# Designing a minibinder against an IclR family regulator

The target, an IclR family transcriptional regulator from Pseudomonadota: MIRAVARALAVFDAYDNDHLSLSLQDIAKRIGMPKTTTFRLVNTLERAGFLMRMDSQQYCLSLKLARLGGLVRSTLSISEIARPVMQQVNEQTSETISLNVIVGNDRMVLEVVDTPSPLMSMVRPGQNMPLNLSASSGVLLAHMEPEELERVLKVIITEPTFDRAALDRELAHVRQQGYAISHGQRVPGLTAIAVPIFDIHDNVRHCLALTGPSIRVDVRGDALADIMIAAGRNISSRLGASPEHSVDMKLLMGDAAKNTSIPARKKPVAKKVAAKKRTEASATE

The starting binder, 86 residues long: SSLLKRLERARRKLLREVLNSPLDPKIQKKFEKVLKKEYKKYKKKVKKADGFKSKEEKKSALKKIRREFVSFLFAARFYFKEELNN

Modelled complex:
Amino acid sequence: MIRAVARALAVFDAYDNDHLSLSLQDIAKRIGMPKTTTFRLVNTLERAGFLMRMDSQQYCLSLKLARLGGLVRSTLSISEIARPVMQQVNEQTSETISLNVIVGNDRMVLEVVDTPSPLMSMVRPGQNMPLNLSASSGVLLAHMEPEELERVLKVIITEPTFDRAALDRELAHVRQQGYAISHGQRVPGLTAIAVPIFDIHDNVRHCLALTGPSIRVDVRGDALADIMIAAGRNISSRLGASPEHSVDMKLLMGDAAKNTSIPARKKPVAKKVAAKKRTEASATE
Amino acid sequence: SSLLKRLERARRKLLREVLNSPLDPKIQKKFEKVLKKEYKKYKKKVKKADGFKSKEEKKSALKKIRREFVSFLFAARFYFKEELNN
């Protein structure tokens, strides 16, 4: 552990969805460090291009971090596999589609496919939210191993009167029906539908979410849930999930794979080495 | 029966898009054959489920059939779009 490096990185922990621009004093208070030490850390990060000074007293995360986030997304196999499926869902439903991942005790939006509408700019890549009472969080919590679920709940539950039995029943229902739905719980007038994405080990570390106005989504509820489940199965299949979480594509690919008048010169969307190593674990429990 | 109407409408919509596309007619015919074969398979499943004596078993079976066929059509549309881009 290089202490100076760890302290510099801790400056980024001062920022969240509600604190996008901070003074030196605010940063020092939020990371629990002396103002003089914080000044040196912030100055170093600004000169290195990781913080940007907005005025004489305020600091924001710089575009260098956005570029690095873009590089991370371009190298993740899940994003490459999910993006064209998300585009198809968006085309079929005309609703906002997002890819979400577990990050510690939170969920983060990795990808968004949106319609070109200012009124629908409520989901953005990099958005980080506590795992709580949303459709996406419900799907992610429902598929956690018991030990992880207990650890996460200890961090996110603050009320001494929390009804754990009610949560367990809700999570069991989510697992049984194959999706979670929320009607205005996070934002009044918005409905979200979320489905799990199973990886090669049948673990659920990502989910796919549809979000849109309740007046449009609620009247199509069953049809939209069916499309979302189909999309989740398509992504899971391409990730190598077990057959019960996948779609059988053999009929679609059999004869078409053999005829090749064109040198389809291996559009190399296929050559990746790192993402396929995990042995599958049958998750039919 | 209203489920069969939904499945048939969805199949026809995709087939129309395939047949009106610039794809090689040989590939179009392959899609048409696969779509017809899968619809016939699921039509039989719907008729069998309609014979279930338990109302809950019938509802559960029809829901599963619907989701499986929608998953197939979604994958078929995805593959169709990939063929268009080649």
């Amino acid at each position: 552990m290089i202490r100076a490096v760890a302290r510099a990185l801790a400056v980024f922990d001062a920022y969240d969805n509600d604190h996008l621009s901070l003074s030196l004093q605010d940063i020092a208070k939020r990371i629990g460090m002396p103002k003089t030490t914080t000044f040196r850390l912030v100055n170093t990060l600004e000169r290195a291009g990781f913080l940007m000074r907005m005025d004489s007293q305020q600091y924001c995360l710089s575009l260098k971090l956005a570029r690095l986030g873009g590089l991370v997304r371009s190298t993740l196999s899940i994003s490459e596999i999910a993006r064209p499926v998300m585009q198809q869902v968006n085309e079929q439903t005309s609703e906002t589609i997002s890819l979400n991942v577990i990050v510690g005790n939170d969920r983060m939006v990795l990808e968004v496919v949106d319609t070109p509408s200012p009124l629908m700019s409520m989901v953005r890549p990099g958005q980080n939210m506590p795992l709580n009472l949303s459709a996406s969080s419900g799907v992610l919590l429902a598929h956690m191993e018991p030990e992880e679920l207990e650890r996460v709940l200890k961090v996110i539950i603050t009320e001494p009167t929390f009804d754990r039995a009610a949560l367990d029943r809700e999570l069991a229902h989510v697992r049984q029906q194959g999706y979670a739905i929320s009607h205005g719980q996070r934002v009044p007038g918005l409905t979200a539908i979320a489905v799990p994405i199973f990886d090669i080990h049948d673990n659920v570390r990502h989910c796919l979410a549809l979000t849109g106005p309740s007046i449009r989504v609620d009247v199509r509820g069953d049809a939209l849930a069916d499309i979302m489940i189909a999309a989740g199965r398509n992504i899971s299949s391409r990730l190598g999930a077990s057959p019960e979480h996948s779609v059988d594509m053999k009929l679609l690919m059999g004869d078409a794979a053999k005829n090749t008048s064109i040198p389809a010169r291996k559009k190399p969307v296929a050559k990746k080495v790192a993402a396929k190593k995990r042995t599958e674990a049958s998750a039919t429990e | 029966s209203s489920l069969l109407k939904r499945l048939e409408r969805a199949r026809r919509k995709l087939l129309r898009e395939v047949l009106n596309s610039p794809l090689d007619p040989k590939i179009q015919k392959k899609f048409e054959k696969v779509l017809k074969k899968e619809y016939k398979k699921y039509k039989k499943k719907v008729k069998k489920a309609d014979g279930f004596k338990s109302k809950e078993e019938k509802k559960s079976a029809l829901k599963k059939i619907r989701r499986e066929f929608v998953s197939f059509l979604f994958a078929a549309r995805f593959y169709f779009k990939e063929e268009l881009n080649n």

All structures and outcomes here come from computer models, and none has been checked by experiment.

## The site

The binder's third helix supplies most of the interface. Its Phe74 sits among target residues including Val85, Val89, Ile227 and Ala230, while its Phe78 lies against Pro84, Val85, Gln88 and Arg238. Binder Arg66 and Arg67 form salt bridges with target Asp226, as does binder Lys81 with target Glu91. Glu38, on the binder's second helix, touches target Leu251.

## F78Y

Once F78Y is in the sequence, predicted affinity is about unchanged, so the starting design stays. Like phenylalanine, Tyr78 rests against target Pro84, Val85 and Arg238. It loses packing against Gln88 but keeps the backbone hydrogen bond to it. The added hydroxyl seems tolerated without contributing anything.

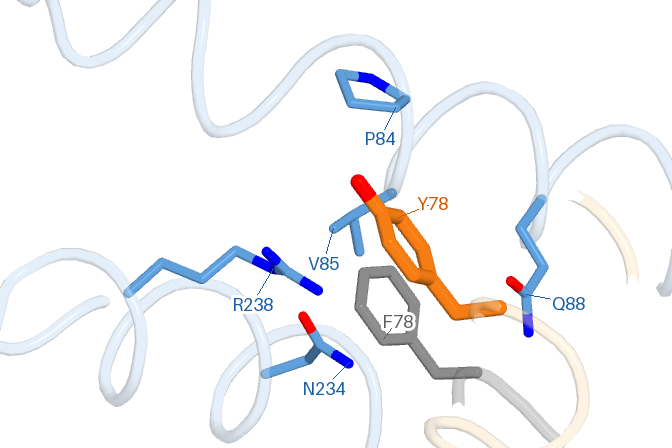
F78Y beside target Pro84, Val85, Gln88 and Arg238, with the old side chain gray, the new one orange and target residues blue. The close-ups each come from a single predicted structure, whose polar contacts are dashed; the discussion ignores those that don't recur across predictions.

## R67L/F74M

Against the best design so far, R67L/F74M is predicted to lose heavily on binding and is dropped. Leu67 still touches target Ile229 but gives up arginine's salt bridge to Asp226 and hydrogen bond to the Gln177 backbone. Met74 keeps the Ile227 side of its pocket but no longer packs against Val85, Gln88, Val89 or Gln92, and the binder shifts. Either the missing charge or the missing ring could be responsible.

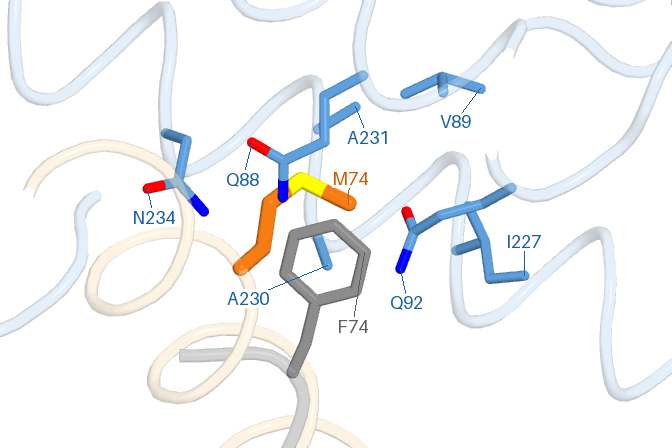
F74M among target Gln88, Val89, Gln92, Ile227 and Ala230.

## E38H/A75N

E38H/A75N raises predicted binding, and this becomes the best design so far. His38 trades the contact with target Leu251 for packing and a backbone hydrogen bond at Leu252. Ala75 touched only target Val247, whereas Asn75 also reaches Met249 and Leu252 and hydrogen-bonds to Asn234.

The binder resettles, bringing its Val34 onto target Met253 and losing the bond between its Arg67 and target Gln177. Both new side chains combine packing with a polar partner, which may explain the gain, though their shares cannot be separated.

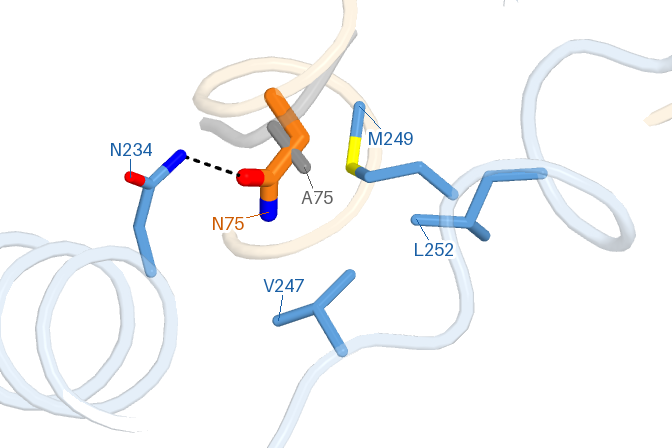
A75N with target Asn234, Val247, Met249 and Leu252.

## F78Q/Y79L

With F78Q/Y79L, the binder is predicted to hold the target far less firmly, and the pair is discarded. Phe78 covered target Pro84 and Val85, while Tyr79 lay against Met249, Met253 and Ala257 and hydrogen-bonded to Thr260. The variant cannot be placed reliably, so its contacts are unknown. Removing neighboring aromatic rings together plausibly costs too much nonpolar contact.

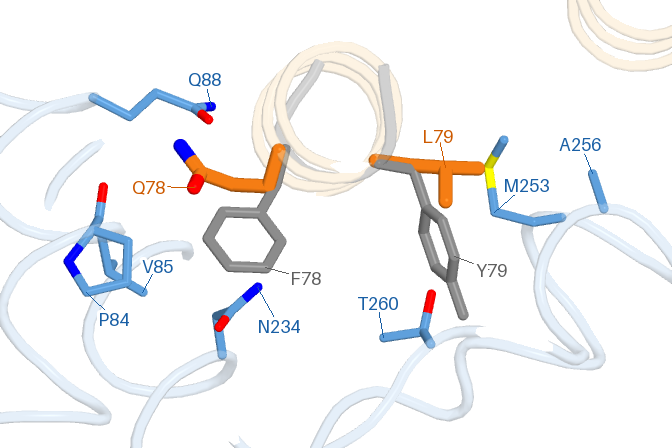
F78Q/Y79L laid onto the earlier design's pose, near target Pro84, Val85, Gln88, Met253 and Thr260.

## A76F

Once A76F is introduced, affinity is expected to stay about level, and the change is not kept. Phe76 touches target Met253, just as alanine did. Binder Lys30 and Phe31 pick up target Asp255 and Ala256, respectively, while binder Arg77 loses Gln92. There is apparently room for a ring here, but little reward.

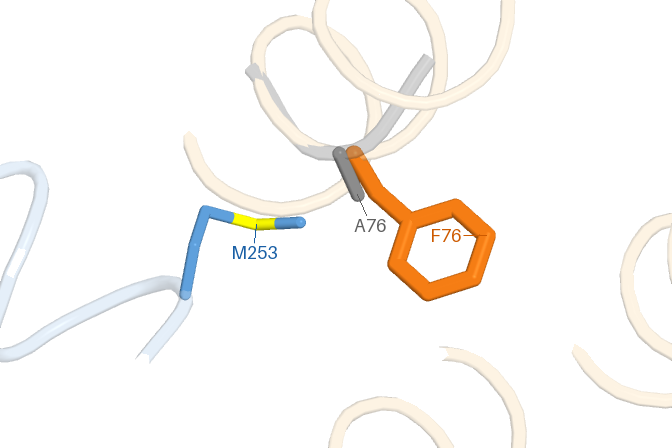
A76F next to target Met253.

## K30E/S71T

K30E/S71T is predicted to bind more weakly than the best design so far and is set aside. Lys30 had no stable contact, and Glu30 grazes target Asp255, bringing like charges together. Ser71 only brushed target Ala230 and Val247, whereas Thr71 packs against Ala230. The binder moves, and its His38 loses the hydrogen bond to target Leu252. Charge repulsion could contribute, as could threonine's branching, which suits helices poorly.

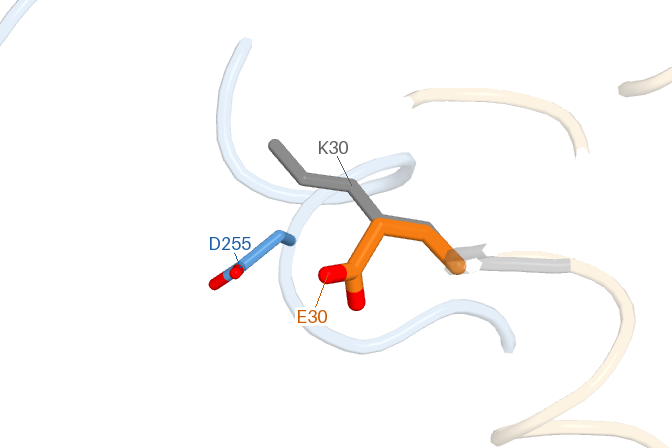
K30E near target Asp255, with the old binder laid onto the new pose.

## I65A/R77K

I65A/R77K leaves predicted binding flat and is not carried forward. Binder position 65 makes no lasting target contact with either residue. Lys77 keeps arginine's contact with target Gln88 but loses Gln92, while binder Lys30 gains Asp255. The reach to Gln92 appears dispensable.

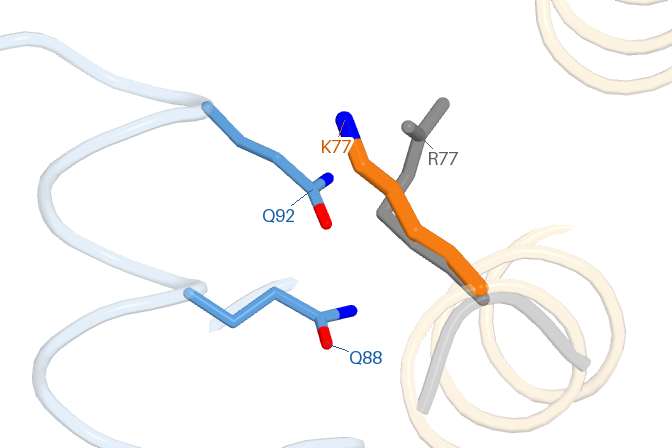
R77K beside target Gln88 and Gln92, with the old binder laid onto the new pose.

## S71F

With S71F, the modelled binder holds the target less firmly, so serine stays. Phe71 packs against target Ala230 and Arg233, where serine made only glancing contact with Ala230 and Val247. The added contacts do not explain the loss. Perhaps a rigid, nonpolar ring fits poorly beside the charged arginine.

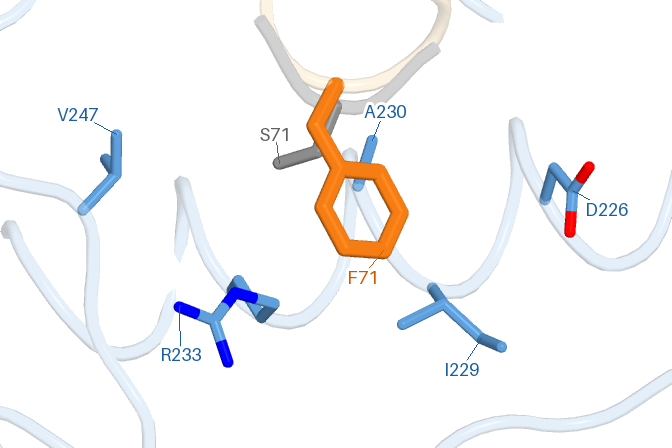
S71F with target Ala230, Arg233 and Val247.

## R77A/Y79L

Once R77A/Y79L is in place, predicted affinity hardly moves, and the best design so far stands. Ala77 only skims target Gln88 and Gln92, where arginine packed. Leu79 keeps Met249 and Met253 but loses tyrosine's contacts with Ala257 and Thr260. The binder shifts, and its His38 stops packing on target Leu252.

Since Y79L is tolerated here, F78Q becomes the likelier cause of the large drop with F78Q/Y79L, although it is never tried alone.

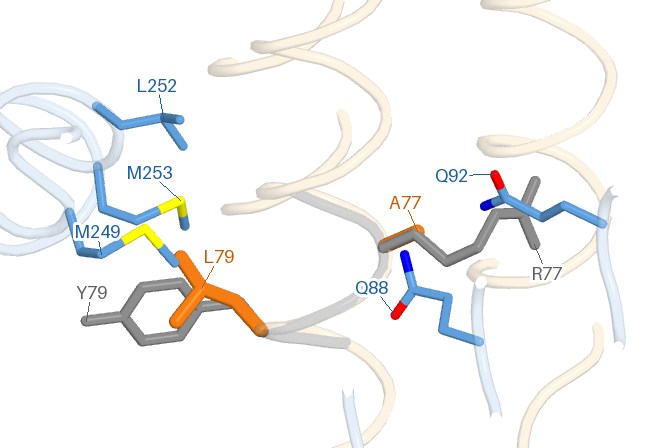
R77A/Y79L near target Gln88, Gln92, Met249 and Met253, with the old binder laid onto the new pose.

## F31Y/F78W

Against the best design so far, F31Y/F78W is expected to lose on binding and is not kept. Tyr31 preserves phenylalanine's contact with target Met253. Trp78 keeps Arg238 and the backbone bond to Gln88, but leaves Pro84 and Val85 and reaches Met249. The pose shifts, and binder Tyr79 slips off target Thr260. Tryptophan may be too large for a spot that accepts phenylalanine or tyrosine, though an effect of F31Y cannot be excluded.

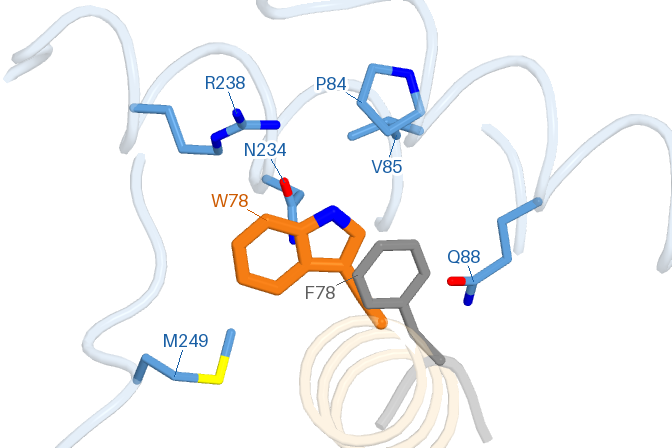
F78W among target Pro84, Val85, Gln88, Arg238 and Met249.

## S71A/N75A

S71A/N75A brings predicted binding down, so both changes are dropped. Ala71 settles against target Ala230, which serine only brushed. Ala75 retains Val247 but loses Met249, Leu252 and the hydrogen bond to Asn234. Several starting contacts return, with binder His38 leaving target Leu252 for Leu251. This suggests that Asn75 helps hold the newer pose, though S71A may share in the loss.

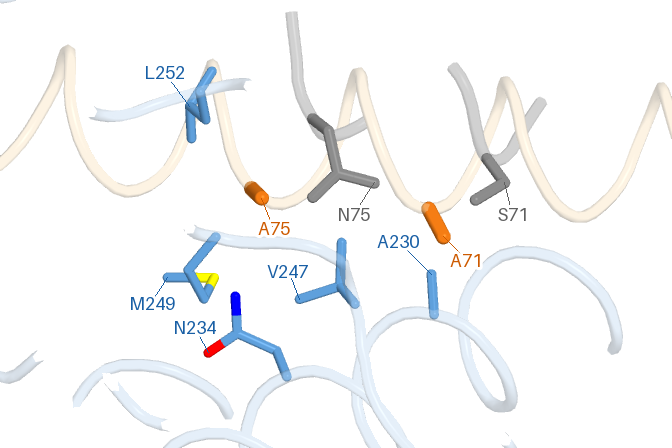
S71A/N75A with target Ala230, Asn234, Val247, Met249 and Leu252.

## K33F/E83I

With K33F/E83I, the binder is expected to hold about as firmly as before, and the pair is left behind. Neither original residue had a stable target contact. Phe33 still has none, and Ile83 just grazes target Ala264. As the pose shifts, binder Pro22 and Asp24 gain backbone hydrogen bonds to target Lys266 and Ala264, but losses elsewhere include the salt bridge from binder Lys81 to target Glu91. These may roughly cancel.

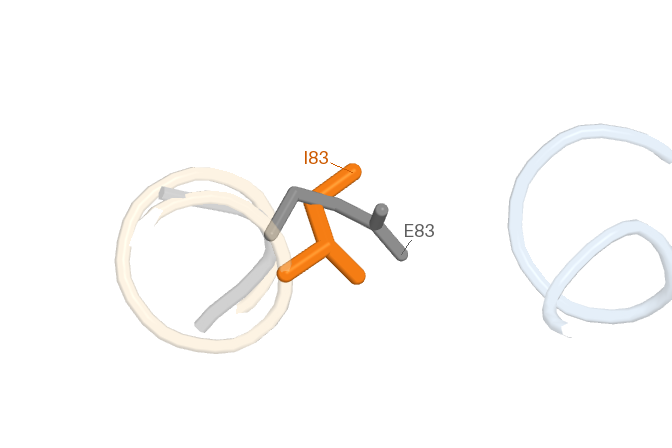
E83I, with the old binder laid onto the new pose and no target residue near enough to draw.

## S71E

Once S71E is in the sequence, predicted affinity is higher, making this the best design so far. In place of serine's light touch, Glu71 packs against target Ala230, Arg233 and Val247 and forms a salt bridge with Arg233. Phenylalanine also reached that arginine yet fared worse, so the benefit probably comes from a complementary charge on a flexible side chain.

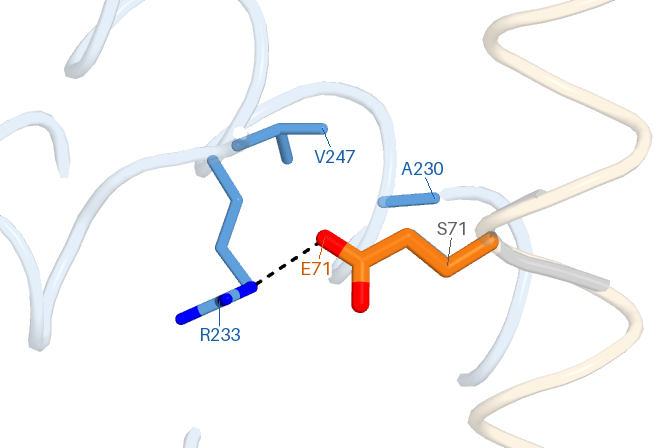
S71E with target Ala230, Arg233 and Val247.

## F31N

Against the best design so far, F31N loses badly on computed binding, and phenylalanine stays. Phe31 packed against target Met253, while Asn31 finds no lasting partner. The binder shifts, its Val34 also leaves Met253, and its Tyr79 leaves Met249. The ring seems to support a hydrophobic cluster around these methionines that a small polar side chain cannot maintain.

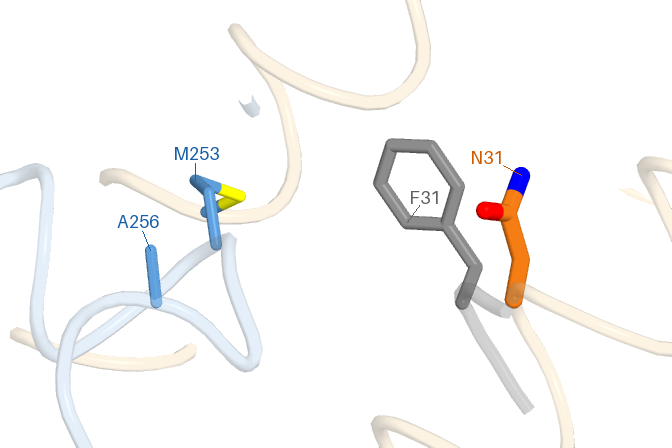
F31N near target Met253 and Ala256.

## The resulting design

The best design overall carries E38H/S71E/A75N. It is predicted to bind better than the starting design, with a confidently modelled interface.

Its sequence: SSLLKRLERARRKLLREVLNSPLDPKIQKKFEKVLKKHYKKYKKKVKKADGFKSKEEKKSALKKIRREFVEFLFNARFYFKEELNN

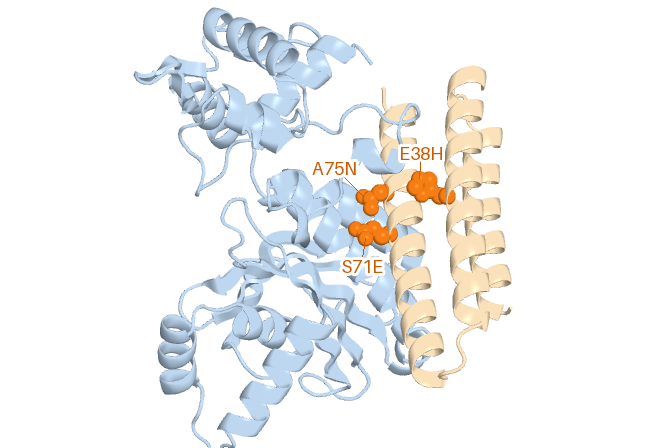
The whole final complex, with the target pale blue, the binder pale orange and side chains that differ from the start as orange spheres.

## What this target wants

The predictions favor aromatic rings at the binder's main nonpolar contacts: Phe74 among target Val85, Val89 and Ile227, Phe or Tyr at binder position 78 over target Pro84 and Val85, and Phe31 against target Met253.

Around these, they favor matched polar partners. Binder Glu71 pairs with target Arg233, and binder Arg66 and Arg67 with target Asp226. Binder His38 and Asn75, introduced together, hydrogen-bond to target Leu252 and Asn234, respectively. Binder positions 33, 65, 76, 77, 79 and 83 appear more forgiving.

The models most directly argue against a small polar residue at binder position 31 and a bulky ring at 71. On the weaker evidence of paired changes, they also disfavor Gln or Trp at 78, an acid at 30, and giving up Arg67, Phe74 or Asn75.